# A nanobody against scytalone dehydratase-like protein Arp1

A helical phenylalanine marks the site on scytalone dehydratase-like protein Arp1 considered here, with acidic residues and several loops around it. The binder is a nanobody of 123 residues. All structures and binding outcomes below are predictions drawn from models of the interface, and none is measured.

Target sequence: MPAKVTPEDALYLSAIAFDWADSFDTKSANGQDWDRLRQILAPILNVDYSFLSGPRDESMTAEDFIAFASGENMLGSSLIDTQHLIGASKYNWISETVVQGAHQVRAAHQKYTDSTKATVEAKGHGHALVYIKYSKTGGEWKLCGIKPTMYWSEYNIAKIWGHGG

Starting nanobody: QVQLQESGGGLVQAGGSLRLSCAASERPISDYTMGWFRQAPGREREFLAQINKNGIQTYYAESVKDRTTISRDNAKNTVYLEMNNLNADDTGIYFCAAGRKGFIRRPEKVDYWGQGTQVTVSS

A model of the two together, with the target as the first chain:
Amino acid sequence: MPAKVTPEDALYLSAIAFDWADSFDTKSANGQDWDRLRQILAPILNVDYSFLSGPRDESMTAEDFIAFASGENMLGSSLIDTQHLIGASKYNWISETVVQGAHQVRAAHQKYTDSTKATVEAKGHGHALVYIKYSKTGGEWKLCGIKPTMYWSEYNIAKIWGHGG
Amino acid sequence: QVQLQESGGGLVQAGGSLRLSCAASERPISDYTMGWFRQAPGREREFLAQINKNGIQTYYAESVKDRTTISRDNAKNTVYLEMNNLNADDTGIYFCAAGRKGFIRRPEKVDYWGQGTQVTVSS
Repeated sequence: MPAKVTPEDALYLSAIAFDWADSFDTKSANGQDWDRLRQILAPILNVDYSFLSGPRDESMTAEDFIAFASGENMLGSSLIDTQHLIGASKYNWISETVVQGAHQVRAAHQKYTDSTKATVEAKGHGHALVYIKYSKTGGEWKLCGIKPTMYWSEYNIAKIWGHGG
Repeated sequence: QVQLQESGGGLVQAGGSLRLSCAASERPISDYTMGWFRQAPGREREFLAQINKNGIQTYYAESVKDRTTISRDNAKNTVYLEMNNLNADDTGIYFCAAGRKGFIRRPEKVDYWGQGTQVTVSS
């Protein structure tokens, strides 16, 4: 029988998942601070955002992942506010060194017409199961892989992600 | 398998603009993330821009984003690069690129290259 993920490890992994989600959601006066996201990433990631026509790359560098995620046509836009609400999570060892988390995620998105944020242009919400892989290197857990899968979306998610034209 | 052929290069005056085309054959470009790189003599290939399979998501190198546009026309199986306000540092060979990985900013992530087209900016 495979060993279960310990409660202590699950708490650490849940903190990493929070930091991943909140890296998109929390904005400062100077925009998003991608250093927090960088701190939780392994140097090399297995990334599969193919459902969004994004990267599918088994060896993506953390810097390239941040460049992708911070793009103006992605969630790096100053005109988009988000909340990635993480629900229940399930953790399993998938190798001797890698844990996979299956995370229920509801991601709310709101796009504004301009920087005053007085007028909402579009809303779009995703209902997803996000698979995140974690590895322990040098005594620290790091995010080393991510694959979002979407159950459905509502409102105008295409306008948020640019799929509708 | 996809074959890429650039065109539209040549001599351009400083301050001018260029529009490059990359005609694809053997496979539809809808299967690939498409991009443009350039290479000055004695230097490494430099990423300029990419556009994803659905034609909506674009990514530009910071150094050129304010004056550069990538686009695609799936009906013509062609990808374009427009660049304005050219200067001598823009001189080089411009390459069309195709990749399956979805983010091809680094040359080693590119699966297929075009032959390249020379652009020379004169003052």

Residues are numbered sequentially along each chain, without an antibody numbering scheme. The nanobody initially meets the target through its CDR2 and CDR3 loops. Each candidate mutates the working design, the best so far, and is compared with it.

## CDR2 and the target's D57 loop

The first candidate combines N to D at position 54 with K to Y at position 101. In CDR2, N54 grazes target S53. In CDR3, K101 packs against target D57, forms a salt bridge with it, and shares a backbone hydrogen bond with target R56. If these mutations were made, binding would probably be compromised. The model finds no reliable placement for the nanobody. Tyrosine cannot keep the salt bridge, but either mutation could be responsible.

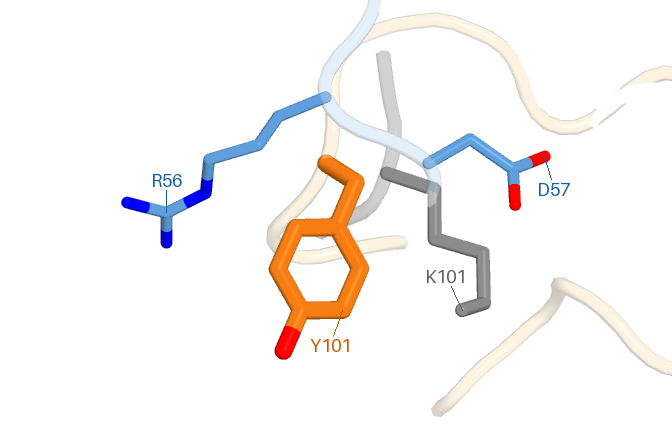
K to Y at position 101 beside target R56 and D57, with the old side chain gray, the new one orange and target residues blue. Dashes in these pictures mark polar contacts in a single prediction; the description keeps to bonds found in a majority of the models.

The next candidate pairs T to L at position 58, where the CDR2 threonine hydrogen-bonds to target N73, with K to Y at position 101, the partner of target D57. This variant shows greatly reduced predicted binding. Its placement is again uncertain, and the loss of polar partners for both N73 and D57 is a plausible cause.

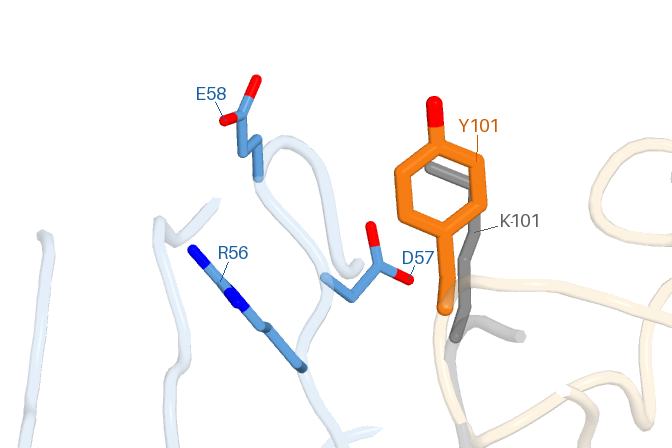
K to Y at position 101, with target R56, D57 and E58.

Consider now Y to D at position 59 together with K to R at position 101. The CDR2 tyrosine brushes target A67, while the lysine pairs with target D57. The combination is predicted to hurt binding badly, and no dependable complex emerges. Arginine keeps the positive charge, whereas aspartate brings a negative one toward an acidic helix, but their effects cannot be separated. The starting sequence remains the working design.

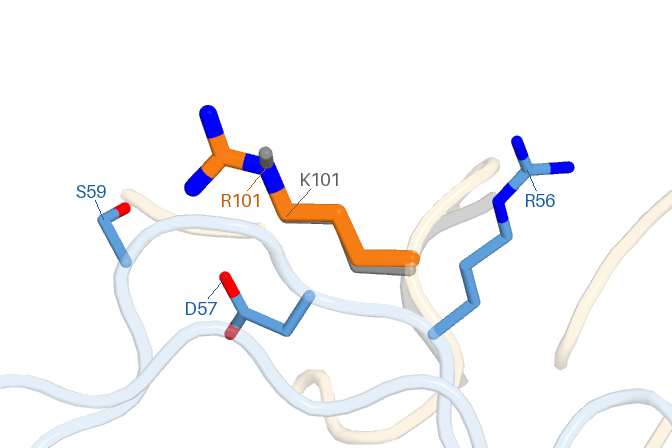
K to R at position 101, with target R56, D57 and S59.

## CDR3 and its CDR2 neighbors

G to T at position 102 adds a side chain where the CDR3 glycine only skims target G54 and P55. For binding, the computed result is a gain over the working design, and the mutation is carried forward. T102 packs against P55, probably filling space that glycine leaves empty. The nanobody also shifts: its R106 now packs against target T61, while its I56, Q57 and T58 give up their respective contacts with target G162, M74 and N73.

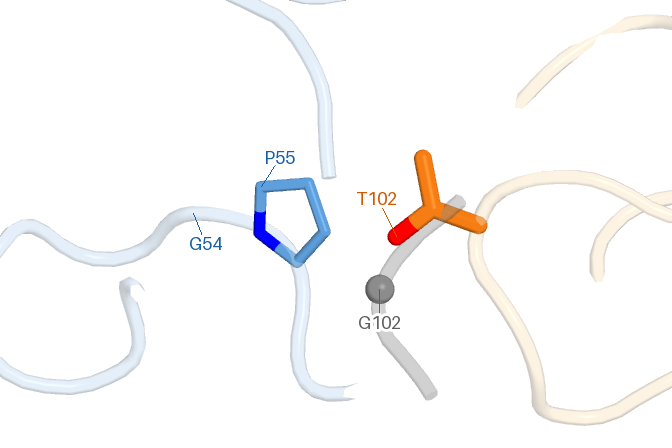
G to T at position 102, with target G54 and P55.

I to R at position 56 replaces a CDR2 residue that now lies only loosely against target N73. In terms of predicted binding, the variant is essentially unchanged. R56 of the nanobody makes a backbone hydrogen bond to N73, which apparently adds little, and the mutation is not kept.

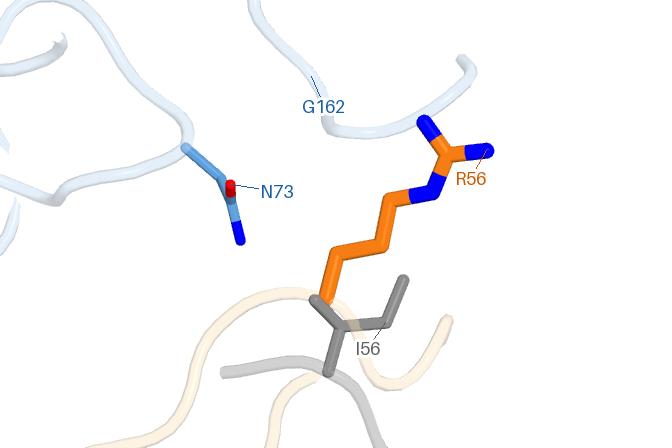
I to R at position 56, with target N73 and G162.

F to Y at position 103 adds a hydroxyl to the CDR3 ring that rests on target M60, D64, A67 and F68. With this mutation, binding would probably be severely compromised. The model cannot place the nanobody with confidence, suggesting that this largely nonpolar patch accommodates the hydroxyl poorly.

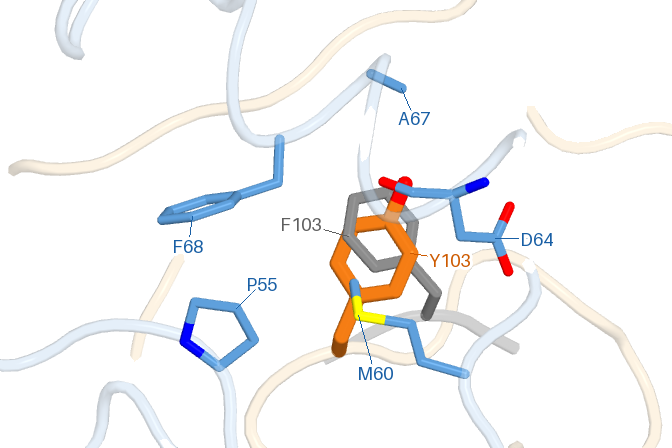
F to Y at position 103, with target P55, M60, D64, A67 and F68.

Another candidate joins I to S at position 56 with F to V at position 103, shrinking both the residue near target N73 and the one lying against the helix. It shows much weaker predicted binding and has no trustworthy placement. Valine probably covers too little of the patch, although the serine may contribute.

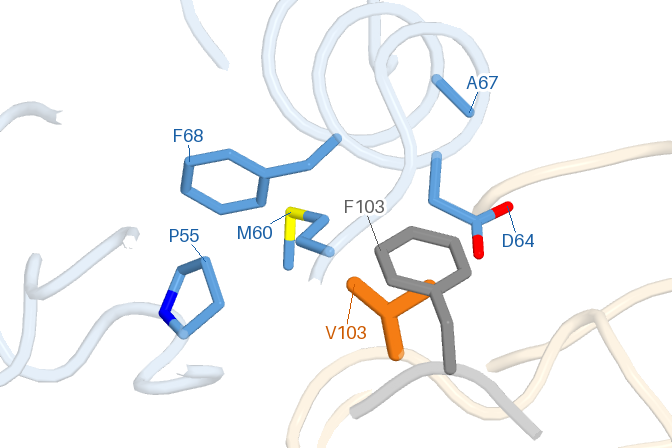
F to V at position 103, with target P55, M60, D64, A67 and F68.

Now take K to Y at position 101 alone. In the shifted working design, the lysine makes only glancing contact with target R56 and D57. The mutation is predicted to help binding, and it joins T102 in the working design. Y101 packs against D57. With the salt bridge already gone, a broad ring may serve better than a flexible charged chain. The earlier candidates containing this tyrosine differ both in having G102 and in carrying another mutation, so its value seems to depend on context.

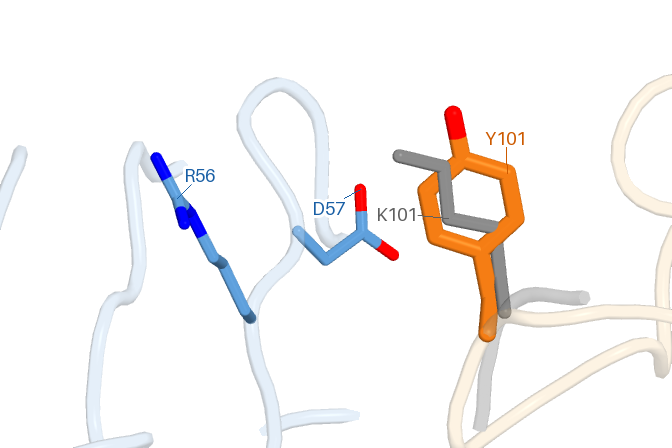
K to Y at position 101, with target R56 and D57.

## CDR2 along the helix and the C-terminal tail

Y to M at position 59 exchanges a ring that by now packs against target A67. The modeled result for binding is a loss relative to the working design. Methionine scarcely reaches A67, so a flat, rigid side chain seems better suited to this helix surface.

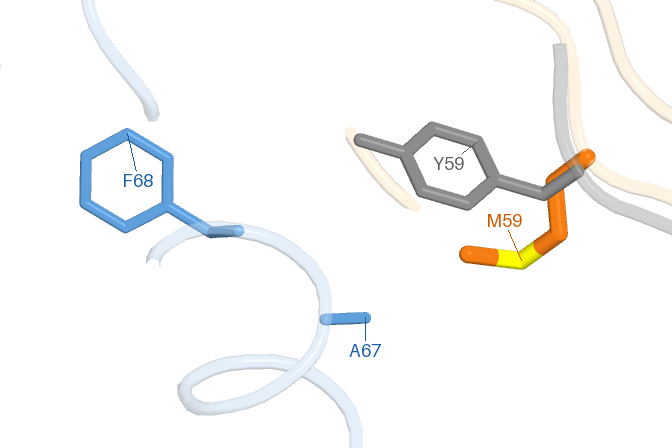
Y to M at position 59, with target A67 and F68.

N to G at position 52 comes together with Q to F at position 57. N52 lightly touches the target's tail at H163, G164 and G165, and Q57 grazes target N73, M74, H163 and G164. As for predicted binding, the variant is heavily impaired, with no convincing docked arrangement. Glycine may loosen CDR2, or phenylalanine may crowd its neighbors, but such faint original contacts do not explain the size of the loss.

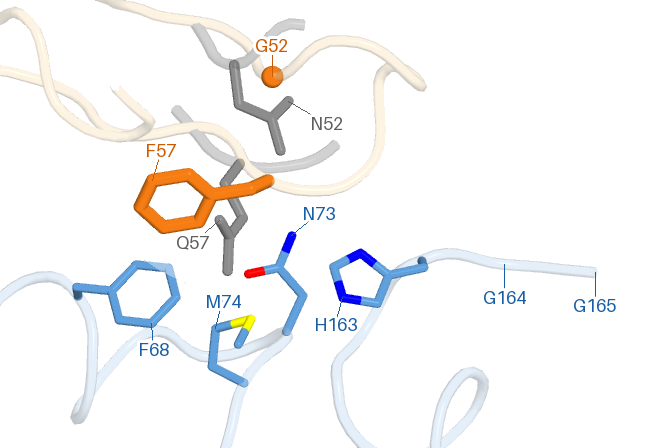
Q to F at position 57 and N to G at position 52, with target F68, N73, M74 and H163 to G165.

N to D at position 54, this time alone, alters a residue that now brushes target G162 and H163. If it were made, binding would probably be unaffected. D54 has no lasting contact with the target, which may explain why the added charge matters little. The working design keeps its asparagine.

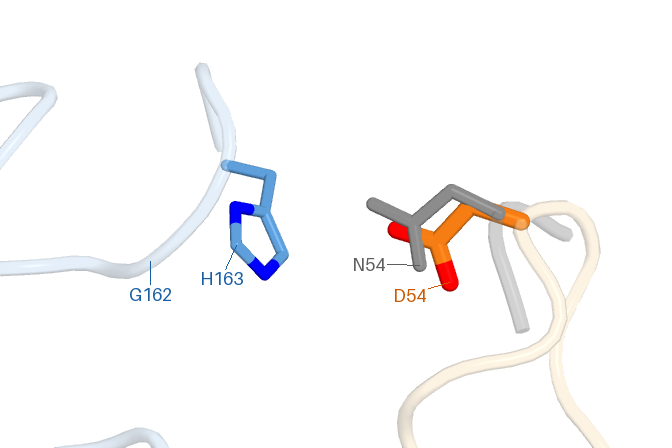
N to D at position 54, with target G162 and H163.

T to L at position 58 concerns a threonine that no longer holds any consistent contact with the target. The variant shows about the same predicted binding and is set aside. Leucine finds no stable partner either, so the position appears to lie outside the present interface.

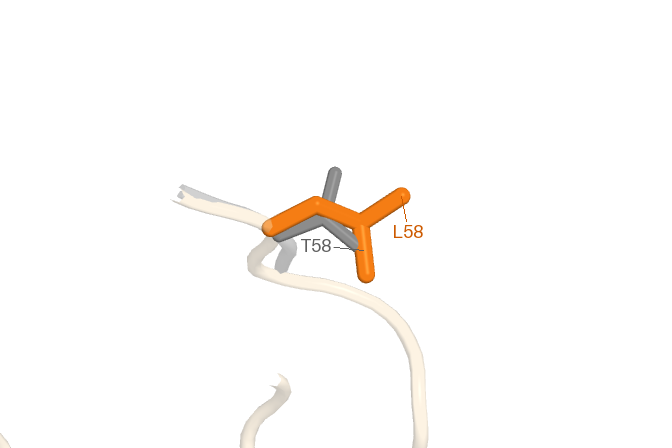
T to L at position 58, with no target residue near enough to be drawn.

## CDR3 between target F68 and D57

Next comes F to L at position 103, replacing the ring on target M60, D64, A67 and F68 with a branched chain. The mutation is expected to hurt binding and is not retained. Leucine still packs against M60 and D64 but loses A67 and F68, which suggests that the ring's reach matters as well as its hydrophobicity.

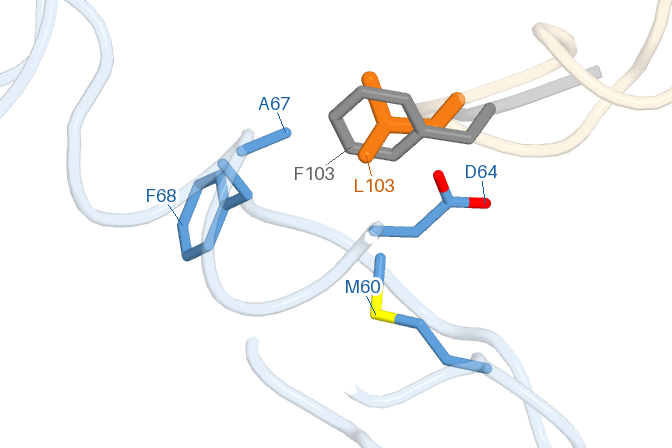
F to L at position 103, with target M60, D64, A67 and F68.

A further candidate combines N to D at position 54, near target G162 and H163, with T to M at position 102, which packs against target P55. Here the predicted result for binding is a gain, and both mutations enter the working design. The nanobody shifts, with M102 spanning target P55 and F68, D54 packing against target G164, and Q57 against target N73. Since D54 alone is neutral on the same background, the longer nonpolar reach of methionine is the likelier cause, though the two may cooperate.

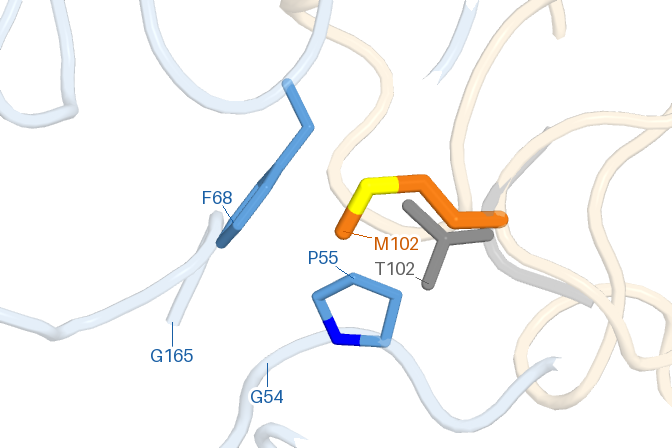
T to M at position 102, with target G54, P55, F68 and G165.

F to Y at position 103 returns in this new setting, where the phenylalanine rests on target D64, A67 and F68. In predicted binding, the variant is strongly impaired and is discarded. Tyrosine keeps that packing, reaches target M60 and hydrogen-bonds to the backbone of F68. However, the nanobody's Q57 loses its packing on target N73, and its Y59 loses target A67. Accommodating the hydroxyl may displace CDR2, at a cost the new bond does not repay.

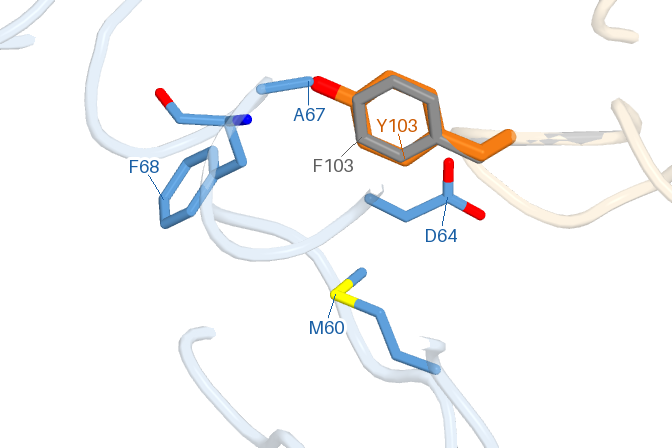
F to Y at position 103, with target M60, D64, A67 and F68.

K to H at position 109 alters the CDR3 lysine that forms a salt bridge with target D57 and a hydrogen bond with target S59. If this mutation were made, binding would probably be greatly weakened. No credible complex is obtained, and the lysine stays. Histidine is shorter and mostly uncharged at neutral pH, so it is unlikely to maintain those interactions.

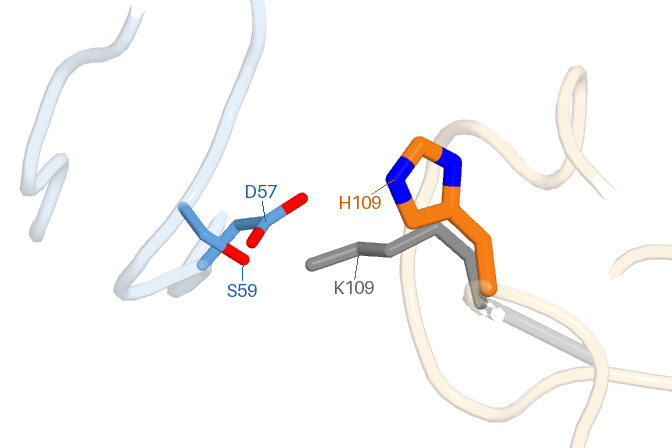
K to H at position 109, laid onto the working design's pose, with target D57 and S59.

## The interface as a whole

The best design carries N to D at position 54, K to Y at position 101 and G to M at position 102, the last by way of threonine. Its interface is modeled with confidence, and its predicted binding is far better than that of the starting nanobody.

Final nanobody: QVQLQESGGGLVQAGGSLRLSCAASERPISDYTMGWFRQAPGREREFLAQINKDGIQTYYAESVKDRTTISRDNAKNTVYLEMNNLNADDTGIYFCAAGRYMFIRRPEKVDYWGQGTQVTVSS

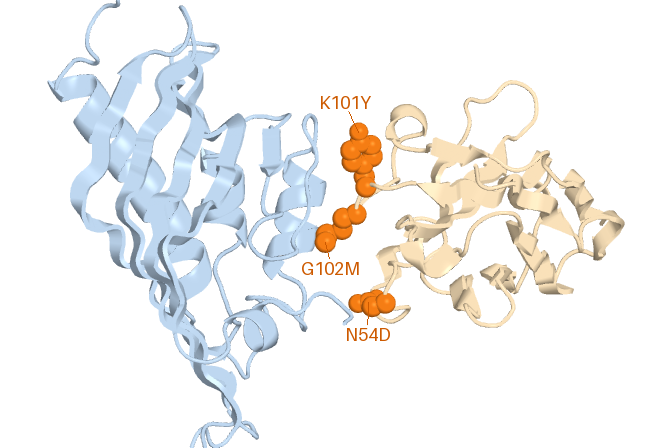
The final complex, with the target pale blue, the nanobody pale orange and side chains that differ from the start as orange spheres.

The predictions favor a CDR3 that covers the target's nonpolar patch, with phenylalanine at position 103 against A67 and F68 and a long nonpolar side chain at 102 spanning P55 and F68. Beside this core they favor tyrosine at 101 against target D57, at least once 102 has a side chain, and lysine at 109 to engage target D57 and S59. The nanobody's R105 pairs with target D64, and its R106 contacts target S59 and T61, though neither arginine is tested by mutation.

In CDR2, the models favor tyrosine at 59 on target A67 and retain glutamine at 57 against target N73, while 54, 56 and 58 tolerate the single mutations tried. They disfavor a hydroxyl or a smaller side chain at 103, methionine at 59, histidine at 109, and the combination of glycine at 52 with phenylalanine at 57.